The target was a GreA/GreB family elongation factor from Variovorax.

Target sequence: MNDARYLTAKESLLLSRTAERLLRLADVELNLGEHVLALLKQATLRQADCERDDIASIDSTVRIQMVGCSEELEFTLVCPDDADPASRRVSILTPLGLSFLGHTVGAVVRVPLVSRHSRPTTLLAVRRSARFAGQAEAKEAHDAW

Starting minibinder sequence: PRKISRREFERIIEELLRFFRKILEEIYRRFSRGGGDDEVWLYYLFYYASVYDYIYFLMKEFPYFND

A model of the two together, with the target as the first chain:
Amino acid sequence: MNDARYLTAKESLLLSRTAERLLRLADVELNLGEHVLALLKQATLRQADCERDDIASIDSTVRIQMVGCSEELEFTLVCPDDADPASRRVSILTPLGLSFLGHTVGAVVRVPLVSRHSRPTTLLAVRRSARFAGQAEAKEAHDAW
Amino acid sequence: PRKISRREFERIIEELLRFFRKILEEIYRRFSRGGGDDEVWLYYLFYYASVYDYIYFLMKEFPYFND
């Protein structure tokens, strides 16, 4: 079974900078910092322009399906500053977004829920979002992050 | 920029999480008891994500601690 997770340098840096701040928080049950740290230790660095098109990345739209559910869910992984869950733009610094970041199509991931519940969920598909033009302007606007 | 102690910030976060946890648990309970459908799970997942978006906002509002 392929457990490999792949991150770009940009993704790794963003996660590394935020992990320190998250680990300072006392709430262990909802502390994403431990999850981010584990991901950083596990992940393989990849080039942003590699020819893999099956890796969930920032600005990817992913399609998932919870085990036992008939409907599929699509959302776009984004940087935290670009989050808008009502528009299906999910930050990589959330339980849902972080669960899939760096995984390849076919992975089965246990998405954490409150009170230590979790659901196995399959990553069905990944495609690039058609938001690269807006991404360039957003990057300029978010220079300080 | 307003600075607070780490303990004060943690207390704020703990109260926030306690509040949202109650809401999230109620949604989960209703889904589990009412034979929940996929739309309830979708709502739950996105609402849970928005809680963390708010925590991220608070981290930006309080970037440093007094010590």

All structures and outcomes were computed rather than measured, with each edit's effect inferred from how the predicted interface was rated.

The first variant, L17F+Y44W, ranked worse than the starting design, which remained the template (the best design so far). Binder Leu17 had rested against target Asp27 and Leu30, whereas phenylalanine met Val28 instead. Binder Tyr44 had touched target Leu113 and hydrogen-bonded to the Val114 backbone, but tryptophan found no stable partner. Either enlargement could have been responsible.

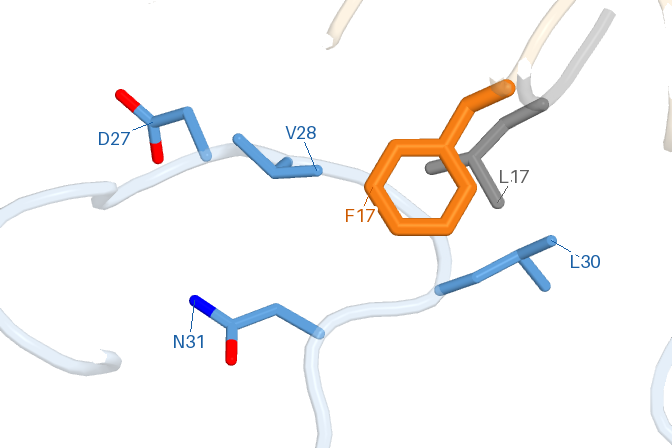
L17F is shown with the old side chain in gray, the new one in orange, and target Asp27, Val28, Leu30 and Asn31 in blue. These views use one predicted model apiece and draw its polar contacts as dashes; the text follows the consensus of the predictions, so the two can differ.

Y44W+F62W was predicted to impair binding severely. Besides replacing Tyr44 again, it enlarged binder Phe62, a loop residue that had only grazed target Arg21. The variant could not be placed reliably on the target, so there were no new contacts to interpret.

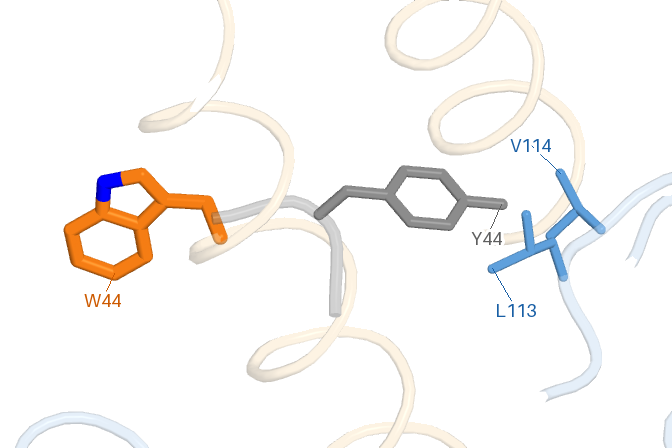
Y44W is shown near target Leu113 and Val114, with the variant laid onto the template's pose.

E39K ranked better and became the template. On the binder's second helix, Glu39 had hardly reached target Glu71, while lysine packed against it. Replacing a negative charge with a positive one beside an acidic loop residue probably helped, although no salt bridge appeared.

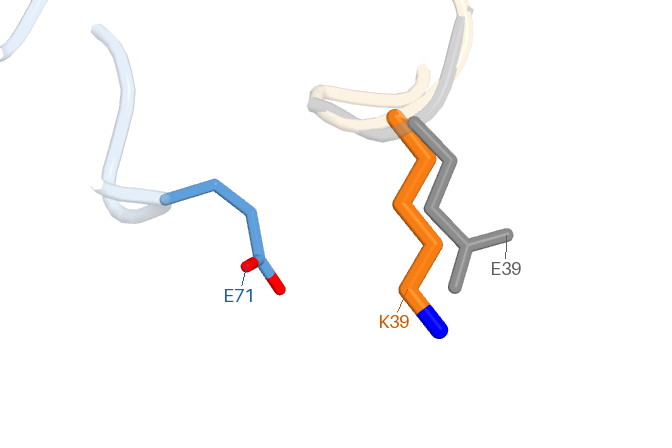
E39K is shown beside target Glu71.

R21Q was predicted to improve binding and was carried forward with E39K. On the binder's first helix, Arg21 had formed salt bridges with target Asp27 and Glu29. Glutamine instead hydrogen-bonded to Glu29 and lay against both it and Leu30, while binder Glu14 gained a hydrogen bond to the backbone of target Ala26. The shorter, neutral side chain may have let the helix fit this target loop more comfortably, outweighing the lost charge pairs.

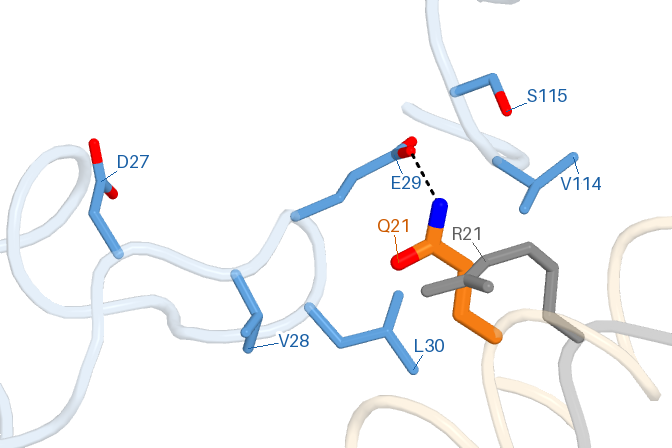
R21Q is shown with target Asp27, Glu29, Leu30 and Val114.

With Y28Q, the design ranked far worse. Binder Tyr28 had covered target Leu113, Val114 and His117 and hydrogen-bonded to the histidine. Glutamine only brushed these residues, suggesting that this partly hydrophobic patch needed the broad face of a ring.

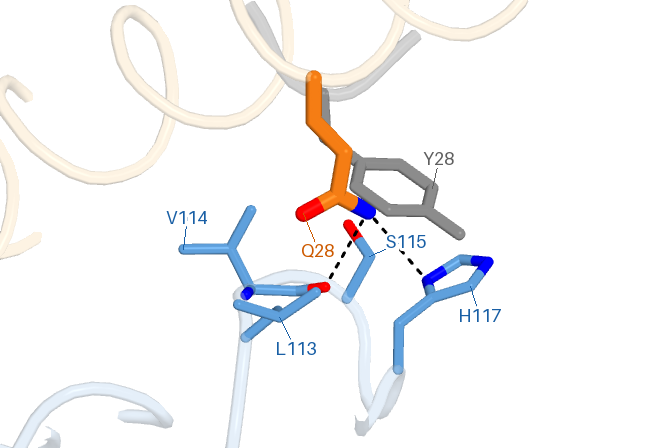
Y28Q is shown among target Leu113, Val114, Ser115 and His117.

E14S+Y44A also ranked far below the template. Serine at binder position 14 scarcely reached target Ala26, giving up glutamate's backbone hydrogen bond there and its packing against Leu25. Alanine at binder position 44 lost touch with target Leu113. Each helix thus lost a foothold, and the two costs could not be separated.

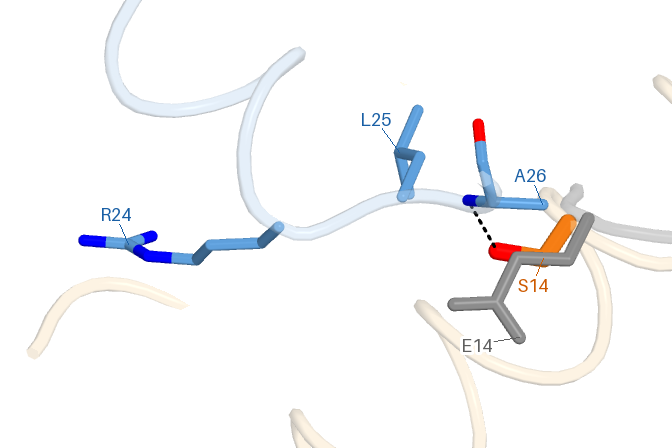
E14S is shown beside target Arg24, Leu25 and Ala26.

D38P was predicted to impair binding greatly. Binder Asp38, near the start of the second helix, had hydrogen-bonded to both the backbone and side chain of target Ser70. Proline still sat against target Cys69 and Glu71 but had no polar side chain to make those bonds, which likely accounted for the drop.

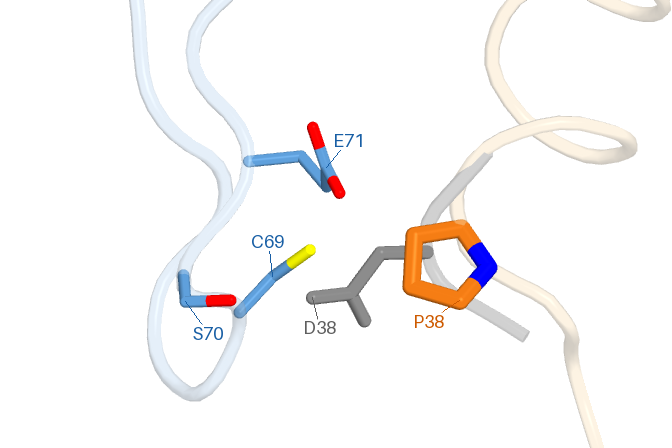
D38P is shown against target Cys69, Ser70 and Glu71.

The E10Q variant ranked worse. Binder Glu10 had formed a salt bridge with target Arg24, whereas glutamine bonded to that residue's backbone and kept the contact with Leu25. Binder Glu14 also lost its hydrogen bond to target Ala26. Contacts gained elsewhere apparently did not make up for removing a negative charge near the arginine.

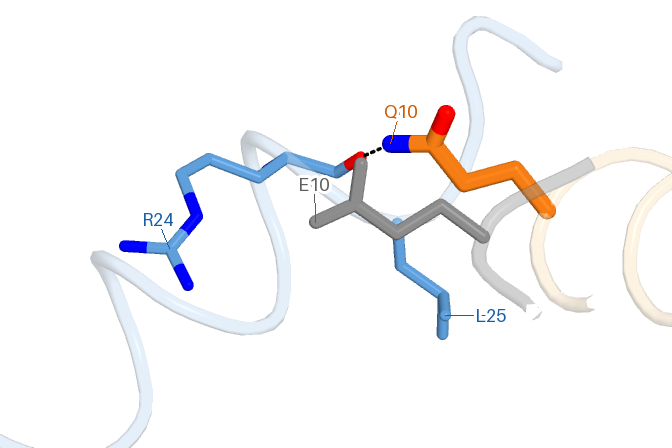
E10Q is shown next to target Arg24 and Leu25.

Y44F ranked far worse, although it removed only a hydroxyl group. Binder Tyr44 had packed against target Leu113, which phenylalanine barely reached, and binder Trp41 lost contact with target Met66. The hydroxyl may have helped position the ring, but it made no hydrogen bond to the target in this template, so the contacts did not fully explain the size of the effect.

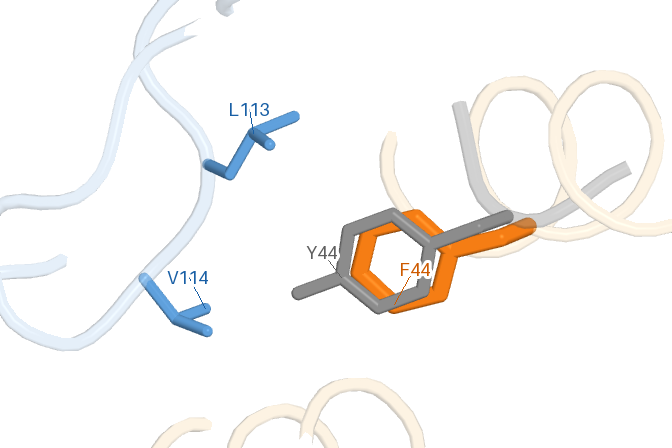
Y44F is shown with target Leu113 and Val114.

W41F+L42F was predicted to improve binding, and both edits joined the template. Binder Phe41 kept tryptophan's contacts with target Met66 and Leu113 and added Cys69 and Arg119. Binder Phe42 kept leucine's contacts with target Glu71 and Leu73 and also reached Cys69. The neighboring rings seemed to fit this largely nonpolar surface better, even though binder Lys39 no longer lay against target Glu71. Neither edit was tested alone.

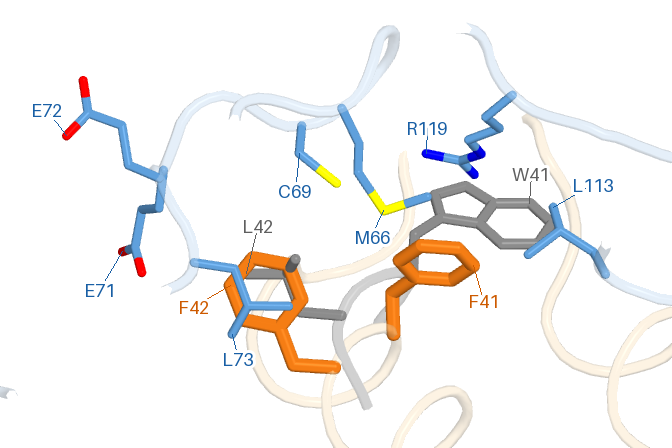
W41F+L42F is shown among target Met66, Cys69, Glu71, Leu73, Leu113 and Arg119.

Against this new template, E10K+Y64H ranked far worse. Lysine at binder position 10 still touched target Leu25 but lost the salt bridge to Arg24. Histidine at binder position 64 gave up tyrosine's faint contact with target Arg21. Charge reversal near an arginine was a plausible cause, in line with E10Q, though Y64H may have contributed.

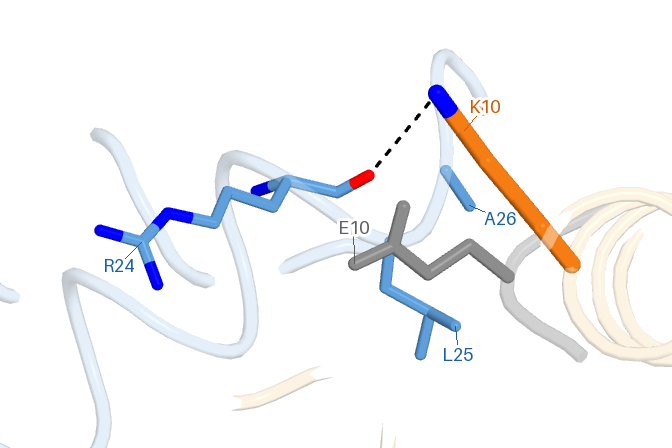
E10K is shown near target Arg24, Leu25 and Ala26.

D38P, tried again with Phe41 and Phe42 now in the binder, ranked worse. Proline removed a close approach between the negative charges of binder Asp38 and target Glu71, but also the hydrogen bonds to target Ser70 and the Glu71 backbone. Binder Phe41 lost its contacts with target Cys69 and Arg119 as well. The aspartate's bonds appeared to be worth more than any relief from repulsion.

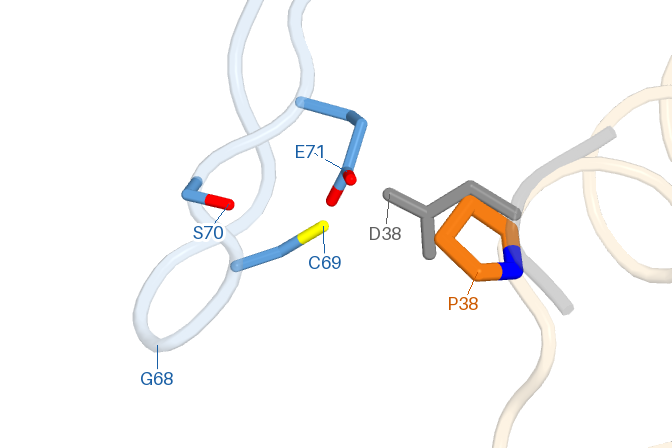
D38P is shown with target Gly68, Cys69, Ser70 and Glu71.

For L45M+Y48F, the prediction was sharply impaired binding. Binder position 45 moved from target Met66 to Leu96 and Leu113. Binder Tyr48 had spanned target Leu30, Pro95 and Leu113, while phenylalanine met only Val114. Both edits were chemically conservative, yet together they rearranged the packing at the center of the interface.

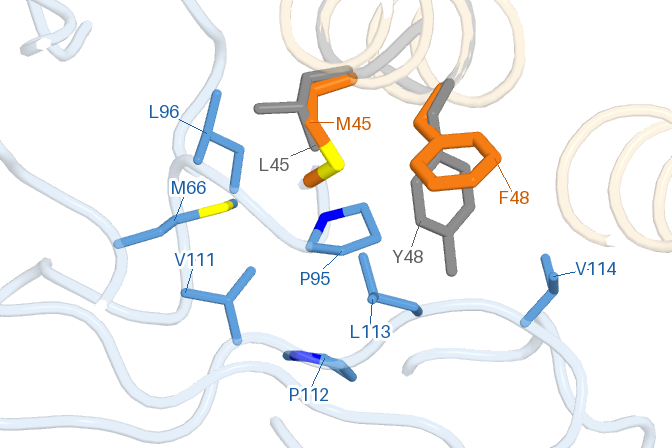
L45M+Y48F is shown among target Met66, Pro95, Leu96, Leu113 and Val114.

F46L ranked worse than the template. Binder Phe46 had contacted target Leu73, Pro85, Arg88 and Val90, of which leucine retained only Pro85. Being hydrophobic was evidently not enough here, and the ring's size and flat shape probably let it span the site.

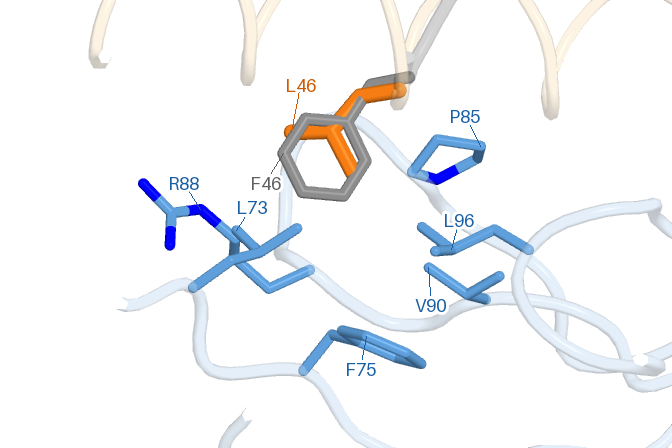
F46L is shown with target Leu73, Phe75, Pro85, Arg88 and Val90.

S32E left predicted binding about the same and was not kept. Ser32, in the loop between the binder's helices, had no lasting contact with the target, and glutamate merely skimmed target His117. The position seemed too peripheral for this edit to matter.

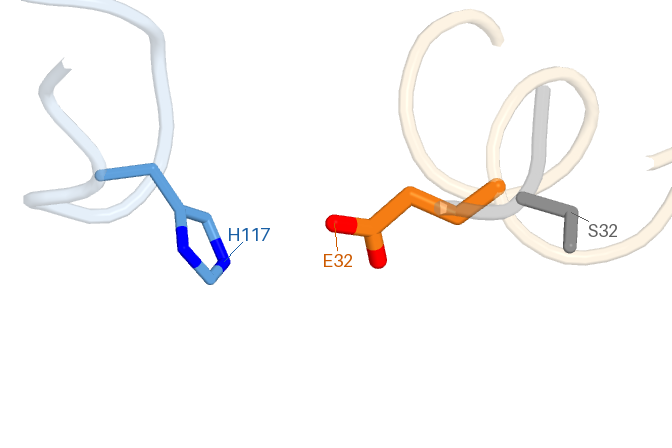
S32E is shown near target His117.

R6Q+E10D ranked about level with the template, which was retained. Binder Arg6 had leaned on target Arg24, close to the positive charges of both it and target Arg21, while glutamine hardly touched Arg24. Aspartate at binder position 10 stayed against target Leu25 but lost the salt bridge. Reduced repulsion may have offset that loss, or a nearby negative charge may have been sufficient.

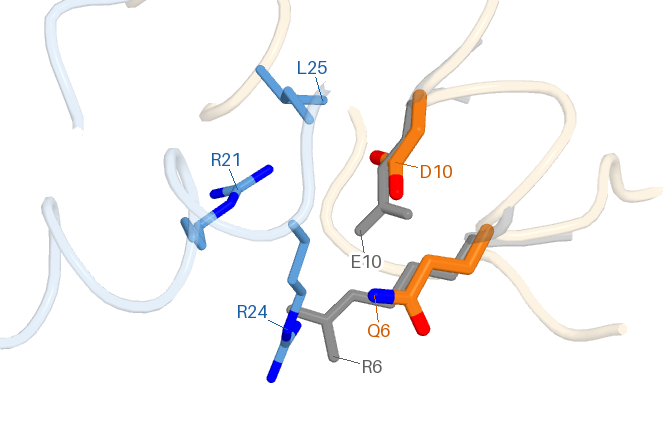
R6Q+E10D is shown beside target Arg21, Arg24 and Leu25.

R6A+F31R was predicted to impair binding substantially. Alanine at binder position 6 lost the contact with target Arg24. Binder Phe31 had only just reached target Arg119, and arginine in its place made no stable contact. Lost packing or a new positive charge near Arg119 could have hurt, but the contacts did not settle the cause.

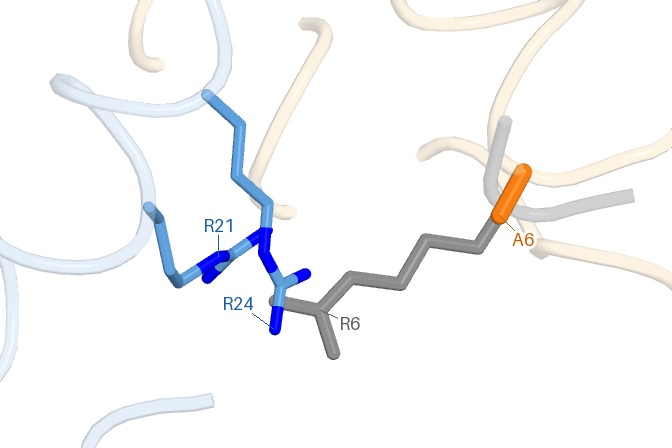
R6A is shown with target Arg21 and Arg24.

E25Y+A49Y ranked far worse. Binder Glu25 had lain against target Val114 and hydrogen-bonded to Ser115, and binder Ala49 had sat directly on target Thr94. The variant had no dependable predicted arrangement on the target. A tyrosine may have been too bulky for the alanine's space, although the edit at position 25 could also have been to blame.

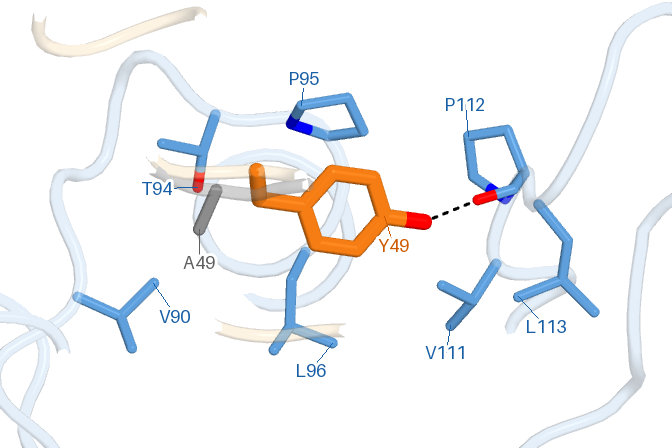
A49Y is shown among target Val90, Thr94, Pro95 and Leu96.

The best design overall carried R21Q+E39K+W41F+L42F. It ranked far better than the starting design, and its interface was predicted with confidence.

Final sequence: PRKISRREFERIIEELLRFFQKILEEIYRRFSRGGGDDKVFFYYLFYYASVYDYIYFLMKEFPYFND

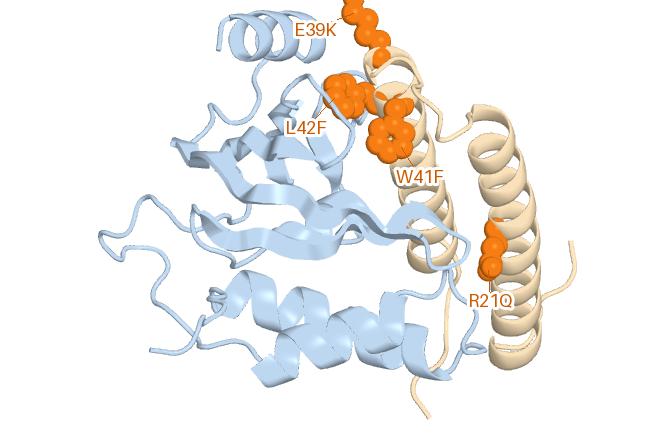
The final complex is shown with the target in pale blue, the binder in pale orange, and the side chains changed by R21Q+E39K+W41F+L42F as orange spheres.

The predictions favored a binder with an aromatic, hydrophobic face on its second helix. Binder Phe41 and Phe42 together covered target Met66, Cys69, Leu73 and Leu113, while binder Phe46 reached target Pro85 and Val90. Tyrosine was preferred at binder positions 28 and 44, beside target Leu113, and the binder's Leu45 and Tyr48 were better left as a pair. Binder Tyr52, Tyr56, Met59 and Lys60 extended the interface, the last through a salt bridge to target Asp81, but were never varied.

Around this core, the predictions favored specific polar side chains on the binder: aspartate at 38 to hydrogen-bond with target Ser70, lysine over glutamate at 39 near target Glu71, glutamine over arginine at 21 against target Glu29 and Leu30, and an acidic residue at 10 near target Arg24. They argued against proline at binder position 38, removing the rings at 28 or 46, and even the small step from tyrosine to phenylalanine at 44. Shortening binder Glu14 and adding bulk at 17, 25, 44 or 49 also looked unfavorable, though that evidence came only from paired edits.